A methionine on a helix of the response regulator PleD, the target here, sits among the heavy- and light-chain loops of a designed antibody Fv.

Target sequence: MTTKRILIIDDDDGVRDIIQISLEVAAGWEVITACCGTEGLQLAQSEQPDAILLDVMMPDMDGATTFKRLQANPATQQIPTILLTAKAKMSEKQQFIALGVTGVITKPFEAMDLVDQIRTLLRWTN

Starting design: VH: DVQLKQSGPGLVQPSQSLSITCTVSGFTLNNKPTHWVRQSPGKGLEWLGVIDSDDDKVYNAAFISRLTISKDNSKSQVFFKMNSLQANDTGIYYCGRERWQGVMHYWGQGTSVTVSS VL: DIQMTQTTSSLSASLGDRVTISCRASQDVRAFLNWYQQKPDGTVKLLIYYASSLYSGVPSRFSGSGSGTDYSLTISNLEQEDIATYFCQQNMIFPYTFGGGTKLEIK

The two are predicted to dock like this:
């Protein structure tokens, strides 16, 4: 059994660190981090993670644009992507689901809830 | 233990309004949406709408002209109001608490509504 | 709107049997598919979410499977308490929609 590898794309250093610690400690997953959409695209291709956690609100290239580019690239289009969002209207969350994201997780979250939601959405086992 | 308890009249005159209160116990309303679903003999289960913790609302377009969902967090109550009821609105009306994204993990006991002519 | 179809409206089986209830969506719902149990008294409970995830406290004899447009609920080792109507629901896009239900009876 190989350890799961997750790419986190989030421009907030604090949130990124909390997510990394939560996933590593609670689930034993390997975490790769990107501080922006451009770096995230490069790392998704070079690192071939098992899944992507993608923040919606980022400067320069937001999460929706980043996701569309992931989908347009054959090398990354099959990597399941879960959006992380602060508070958003339910209609906006529905639009993201319609674009093909695997799911949407709302910030803030507790570490065990985050791991459980990711496992559910990706159909991963302990 | 978490429960959703529904109250409201079971018999409604045509053209009148239906009002149902869904009261949550065992936790507070905040942080999770409440959905409304009805069951009728002709159409089975129909999703009617949702209200989240911040009063953001989405209604099924078929009902949007006559449906109002609101809440009072301090009383742990969600309110359902539907106007201009007709005979085909007869059915059982449920509230449900979302686990996430429309997954309703706790349901109220249902309110049986008859619209008599 | 996404139409959800349960072609079997009523099903009879014996205690201990294995039964499978089918649900078909009019378009790919990408595992945004839930199963609910409605008891004869009207009580509704969540059984399965996201196609195959067993909700906490639900007996392990319940399982869900499927992808794309075709999903199923399986009940192994049928018990008397499983007399109910079973509904699928898609939660991918608004309006969320339900299958017509499959009523399960014990012979």
């Amino acid at each position: 059994m190989t350890t799961k590898r997750i790419l986190i794309i989030d421009d907030d250093d604090g949130v990124r660190d909390i997510i990394q610690i939560s996933l590593e400690v609670a689930a034993g997953w390997e975490v790769i981090t990107a501080c922006c959409g451009t770096e995230g695209l490069q790392l998704a291709q070079s690192e071939q993670p098992d899944a992507i956690l993608l923040d919606v609100m980022m400067p320069d290239m937001d999460g929706a644009t980043t996701f569309k580019r992931l989908q347009a690239n054959p090398a990354t289009q099959q990597i399941p992507t879960i959006l992380l969002t602060a508070k958003a209207k339910m209609s906006e969350k529905q639009q993201f689901i319609a674009l093909g994201v695997t799911g949407v997780i709302t910030k803030p979250f507790e570490a065990m809830d985050l791991v459980d939601q990711i496992r559910t959405l990706l159909r991963w086992t302990n | 233990d978490v429960q959703l308890k529904q109250s409201g009249p079971g018999l409604v005159q045509p053209s009148q309004s239906l009002s149902i209160t869904c009261t949550v116990s065992g936790f507070t309303l905040n942080n999770k949406p409440t959905h409304w679903v009805r069951q009728s003999p002709g159409k089975g289960l129909e999703w009617l709408g949702v209200i989240d913790s911040d009063d953001d609302k989405v209604y099924n377009a078929a009902f949007i002209s006559r449906l109002t969902i609101s809440k009072d967090n301090s009383k742990s109550q969600v309110f359902f109001k539907m106007n201009s009821l007709q005979a085909n609105d007869t059915g059982i009306y449920y509230c449900g608490r979302e686990r996430w994204q429309g997954v309703m993990h706790y349901w109220g006991q249902g309110t049986s509504v008859t619209v008599s002519s | 709107d996404i139409q959800m179809t349960q072609t079997t409206s009523s099903l009879s089986a014996s205690l201990g049997d294995r039964v499978t209830i089918s649900c078909r969506a009019s378009q790919d719902v990408r595992a945004f598919l839930n199963w609910y149990q409605q008891k004869p008294d009207g009580t509704v409970k969540l059984l399965i979410y996201y196609a195959s995830s067993l909700y906490s406290g639900v007996p392990s004899r319940f399982s869900g499977s499927g992808s794309g447009t075709d999903y199923s609920l399986t009940i192994s080792n049928l018990e008397q308490e499983d007399i109910a109507t079973y509904f699928c629901q898609q939660n991918m896009i608004f309006p969320y929609t339900f299958g017509g239900g499959t009523k399960l009876e014990i012979k």

All structures and outcomes here are computed predictions, untested by experiment. Numbering is sequential along each chain, and residues not marked heavy or light are the target's. Each mutant is made from and compared with the reference, the best design so far.

How does heavy V50I with light Y50V/M92S fare? Heavy V50 touches M90, and light M92 grazes Q94 and I97. Light Y50 rests against T120, L121 and R123, hydrogen-bonding to the L121 backbone.

Result: A large predicted loss, with no reliable pose. Removing the tyrosine's ring and hydroxyl may matter, but no mutation is isolated.

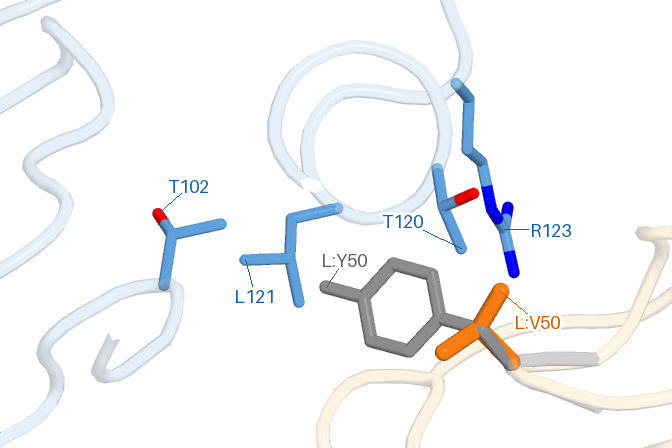
Light Y50V, overlaid on the reference pose, near T102, T120, L121 and R123, with the old side chain gray, the new orange and target residues blue. Throughout, dashed lines are the polar contacts of just the one model drawn; the text follows the consensus of the predictions, so the two can differ.

What follows from light Y50Q/S53D/F94L? Besides that tyrosine, it replaces light S53, which brushes T120, and light F94, which contacts M90 and Q94 and hydrogen-bonds to Q94 through its own backbone.

Result: The mutant comes out far behind in the prediction and cannot be placed reliably. Losing two aromatic rings plausibly costs packing.

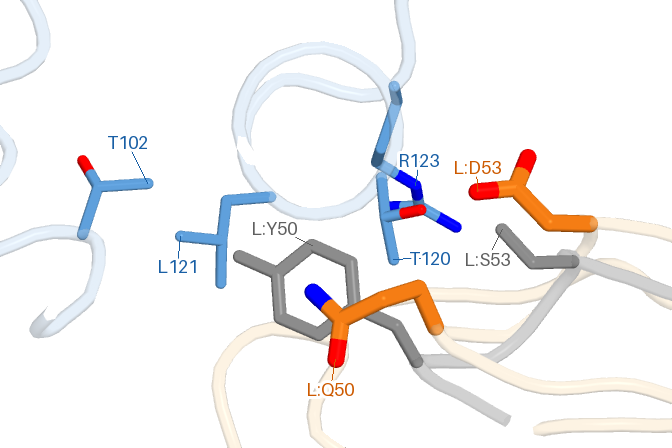
Light Y50Q/S53D near T102, T120, L121 and R123.

What about heavy D56R with light F94S? Heavy D56 lies against K89 and M90, hydrogen-bonding to the M90 backbone, while light F94 meets M90 and Q94.

Result: Predicted affinity is much lower, and the pose is uncertain. Arginine may repel K89, and serine offers the methionine little nonpolar surface.

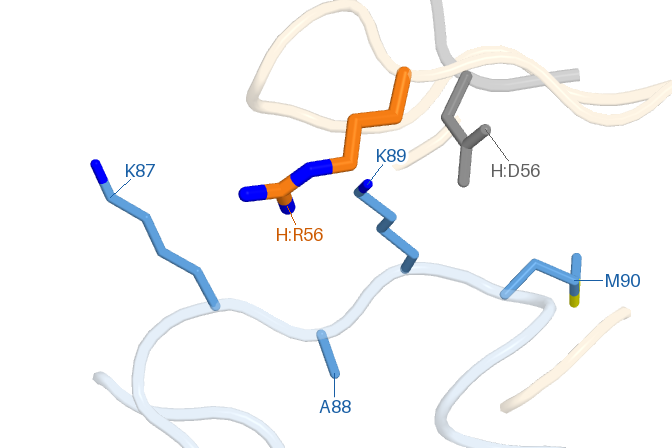
Heavy D56R near K87, A88, K89 and M90.

How does heavy D52W/Q101R with light M92T compare? Heavy D52 contacts M90, heavy Q101 skims I97 and V104, and light M92 grazes Q94 and I97.

Result: It is strongly disfavored by the calculation, with no dependable pose. Crowding at M90 or a charge beside nonpolar residues could be responsible.

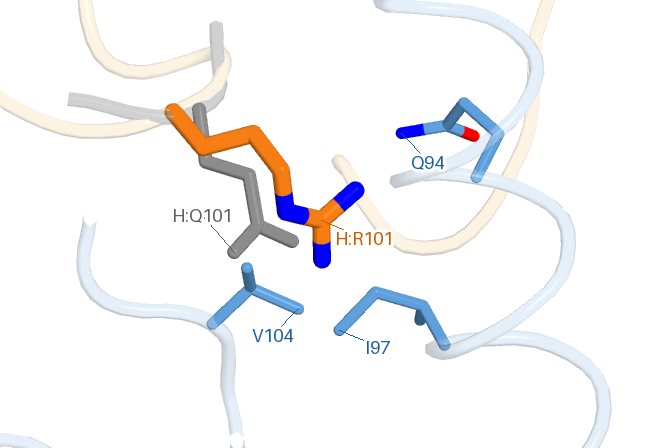
Heavy Q101R, overlaid on the reference pose, near Q94, I97 and V104.

What happens with heavy D52A and light R30K/F94L? Heavy D52 and light F94 both touch M90. Light R30 leans on I97 and G100 and hydrogen-bonds to the backbones of I97, G100 and V101.

Result: The predicted loss is large, and no clear pose emerges. Lysine may fail to reproduce arginine's spread of hydrogen bonds, though any of the mutations could contribute.

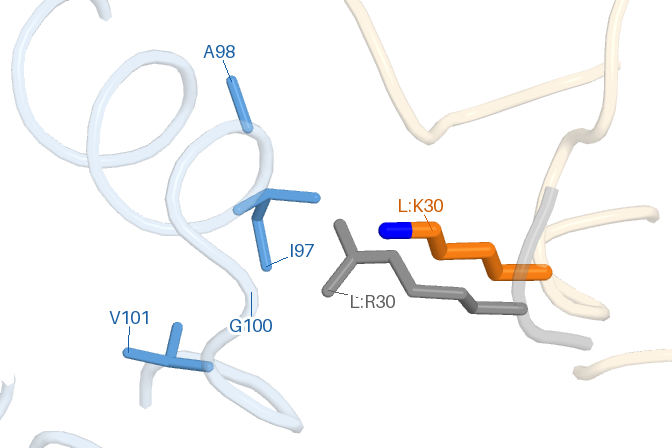
Light R30K near I97, A98, G100 and V101.

What does light R30H/Y96T do, replacing that backbone-binding arginine and a tyrosine that just reaches Q94?

Result: Predicted affinity is about unchanged, and the reference stays. Light H30 touches I97, while light T96 has no lasting contact. The pose shifts: heavy V50 and D52 leave M90, and heavy D56 leaves K89. New contacts may compensate, as heavy K32 forms a salt bridge with D113, and heavy Q101 and light F32 engage K93.

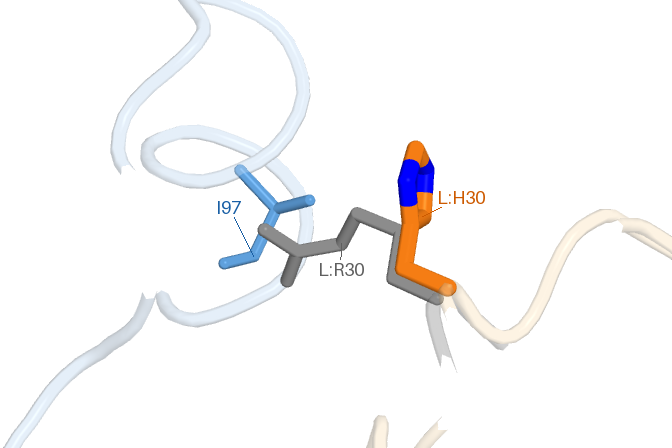
Light R30H beside I97, with the old binder overlaid on the new pose.

How does light F94V fare alone, replacing the ring against M90 and Q94?

Result: It falls far behind in the prediction, without a trustworthy pose. Short, branched valine probably cannot span the surface that phenylalanine covers.

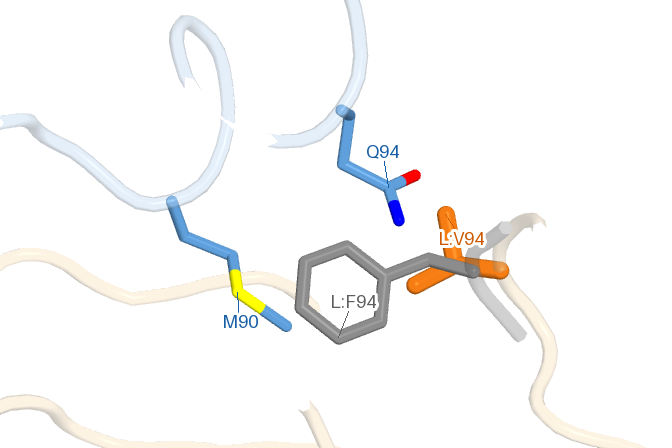
Light F94V beside M90 and Q94.

And light A31F/F94L/Y96L? Light A31 grazes R123, light F94 meets M90 and Q94, and light Y96 brushes Q94.

Result: A predicted loss. Light F31 reaches R123, heavy R99 pairs with D113, heavy Q101 meets K93, and light L96 has no stable partner. Light L94 keeps Q94 but loses M90, as do heavy D52 and D56 lose that methionine, suggesting that its looser enclosure outweighs the additions.

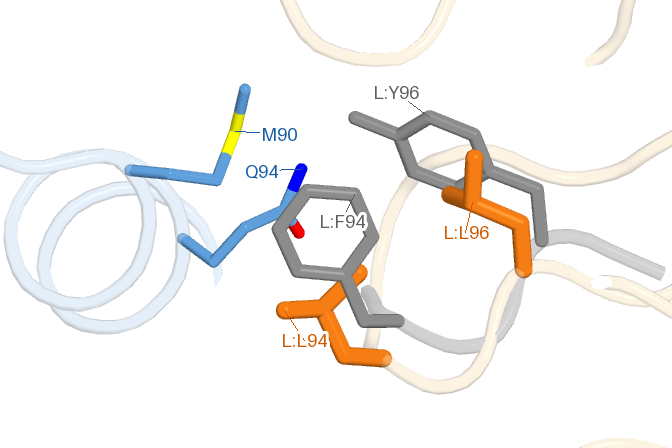
Light F94L/Y96L beside M90 and Q94.

What is the effect of heavy D56Q, at the aspartate that touches K89 and bonds to the M90 backbone?

Result: Predicted affinity is far lower, with no reliable placement. Glutamine is longer and neutral, so it may miss both the hydrogen bond and the attraction to lysine.

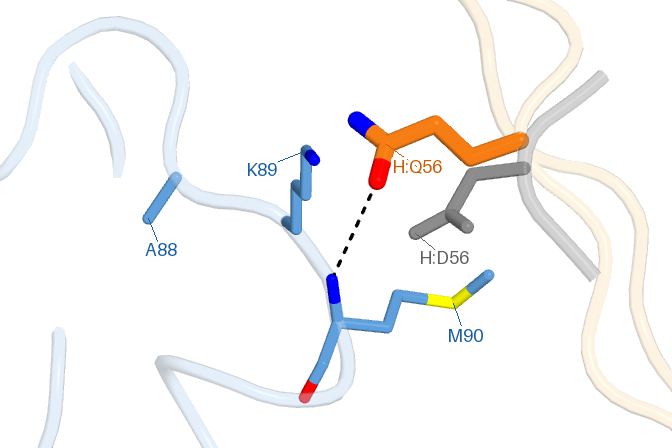
Heavy D56Q near A88, K89 and M90.

How does light A31I/I93L compare? The original residues only graze R123 and Q94, respectively.

Result: It comes out ahead in the prediction and becomes the reference. Light I31 nestles against L121 and R123, and light L93 against Q94 and A98. Heavy R99 gains a salt bridge to D113, while light R30 loses its packing against I97. Fuller nonpolar contact probably helps, through either mutation or both.

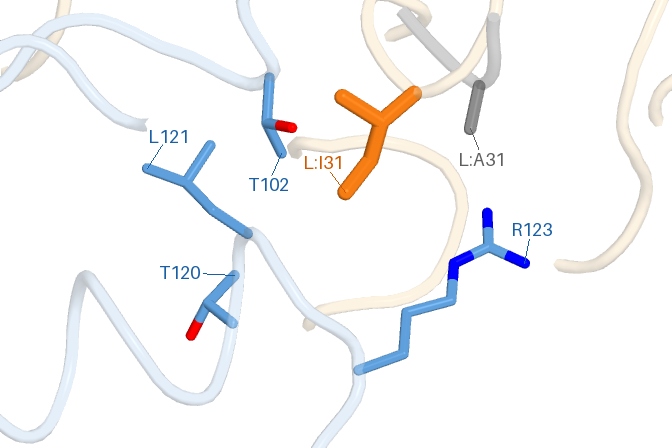
Light A31I near T102, T120, L121 and R123.

What does heavy D56F do at the position contacting K89 and the M90 backbone?

Result: The calculation strongly disfavors it and finds no convincing pose. Like arginine and glutamine, phenylalanine removes a short, negative hydrogen-bond acceptor, which this spot appears to need.

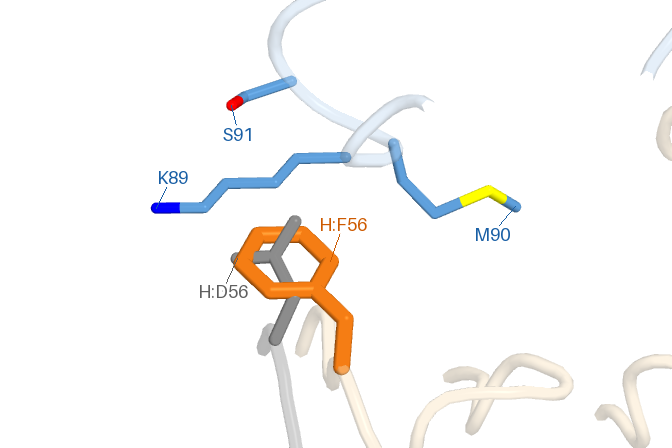
Heavy D56F near K89, M90 and S91.

What about heavy Q101Y, where the reference's glutamine skims K93, I97 and V104?

Result: A predicted gain, and the mutation is carried forward. Heavy Y101 lies against those residues and hydrogen-bonds to Q94, suggesting that its ring fills a loosely occupied space. Light Y50 and S52 gain hydrogen bonds to R123, while light L93 leaves Q94.

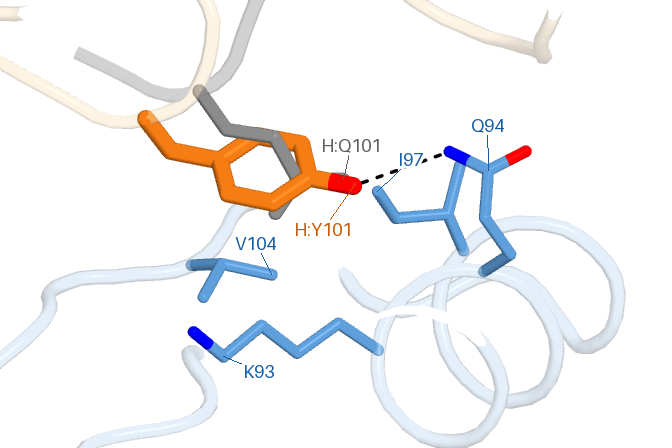
Heavy Q101Y among K93, Q94, I97 and V104.

What follows from light I31F/S52D/Y55Q? Light I31 contacts L121 and R123, light S52 hydrogen-bonds to R123, and light Y55 has no persistent target partner.

Result: Predicted affinity is higher, making this the reference. Light F31 rests on R123, light D52 forms a salt bridge with it, and light Q55 stays unengaged. Heavy W100 gains packing against D113, D116 and T120, while the light Y50 backbone loses its bond to R123. A ring and a negative charge plausibly suit the arginine, though their contributions are not separated.

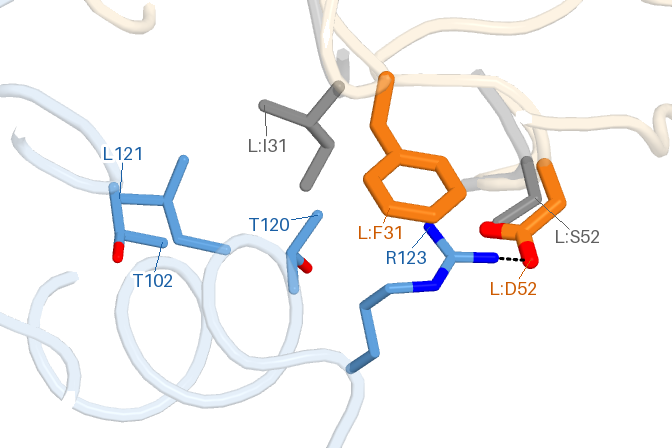
Light I31F/S52D near T102, T120, L121 and R123.

How does heavy V58L with light Y49F fare? Heavy V58 touches M90, while light Y49 makes no lasting contact in this reference.

Result: The mutant comes out about level in the prediction and is not kept. Heavy L58 still meets M90, and light F49 remains unengaged. Heavy W100 loses packing against D113, and light F94 against M90, so the contacts do not readily explain the tie.

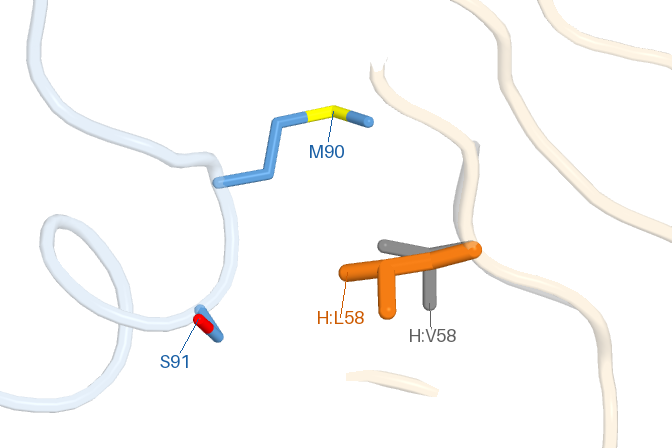
Heavy V58L beside M90 and S91.

The best design overall carries heavy Q101Y and light A31F/S52D/Y55Q/I93L. It comes out far ahead of the start in the prediction, with a confidently modelled interface.

Final design: VH: DVQLKQSGPGLVQPSQSLSITCTVSGFTLNNKPTHWVRQSPGKGLEWLGVIDSDDDKVYNAAFISRLTISKDNSKSQVFFKMNSLQANDTGIYYCGRERWYGVMHYWGQGTSVTVSS VL: DIQMTQTTSSLSASLGDRVTISCRASQDVRFFLNWYQQKPDGTVKLLIYYADSLQSGVPSRFSGSGSGTDYSLTISNLEQEDIATYFCQQNMLFPYTFGGGTKLEIK

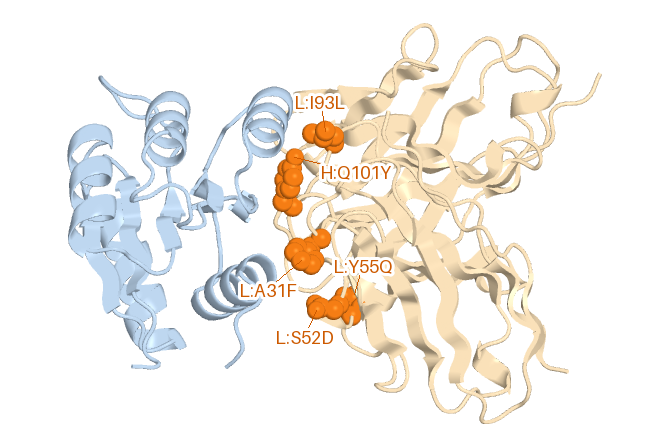
The final complex, with the target pale blue, the binder pale orange and side chains that differ from the start as orange spheres.

The predictions favor enclosing M90, with a short acidic side chain at heavy 56 and an aromatic ring at light 94. They favor tyrosine at heavy 101, covering K93, I97 and V104 while bonding to Q94. With less certain individual credit, they favor leucine at light 93 beside A98, and a ring at light 31 plus an acid at light 52 around R123. Light R30 and Y50 supply hydrogen bonds to the target backbone, while heavy R99 and W100 hold the helix bearing D113. The calculations argue against replacing heavy D56 or shrinking light F94 and, from combined mutations only, against removing the ring of light Y50.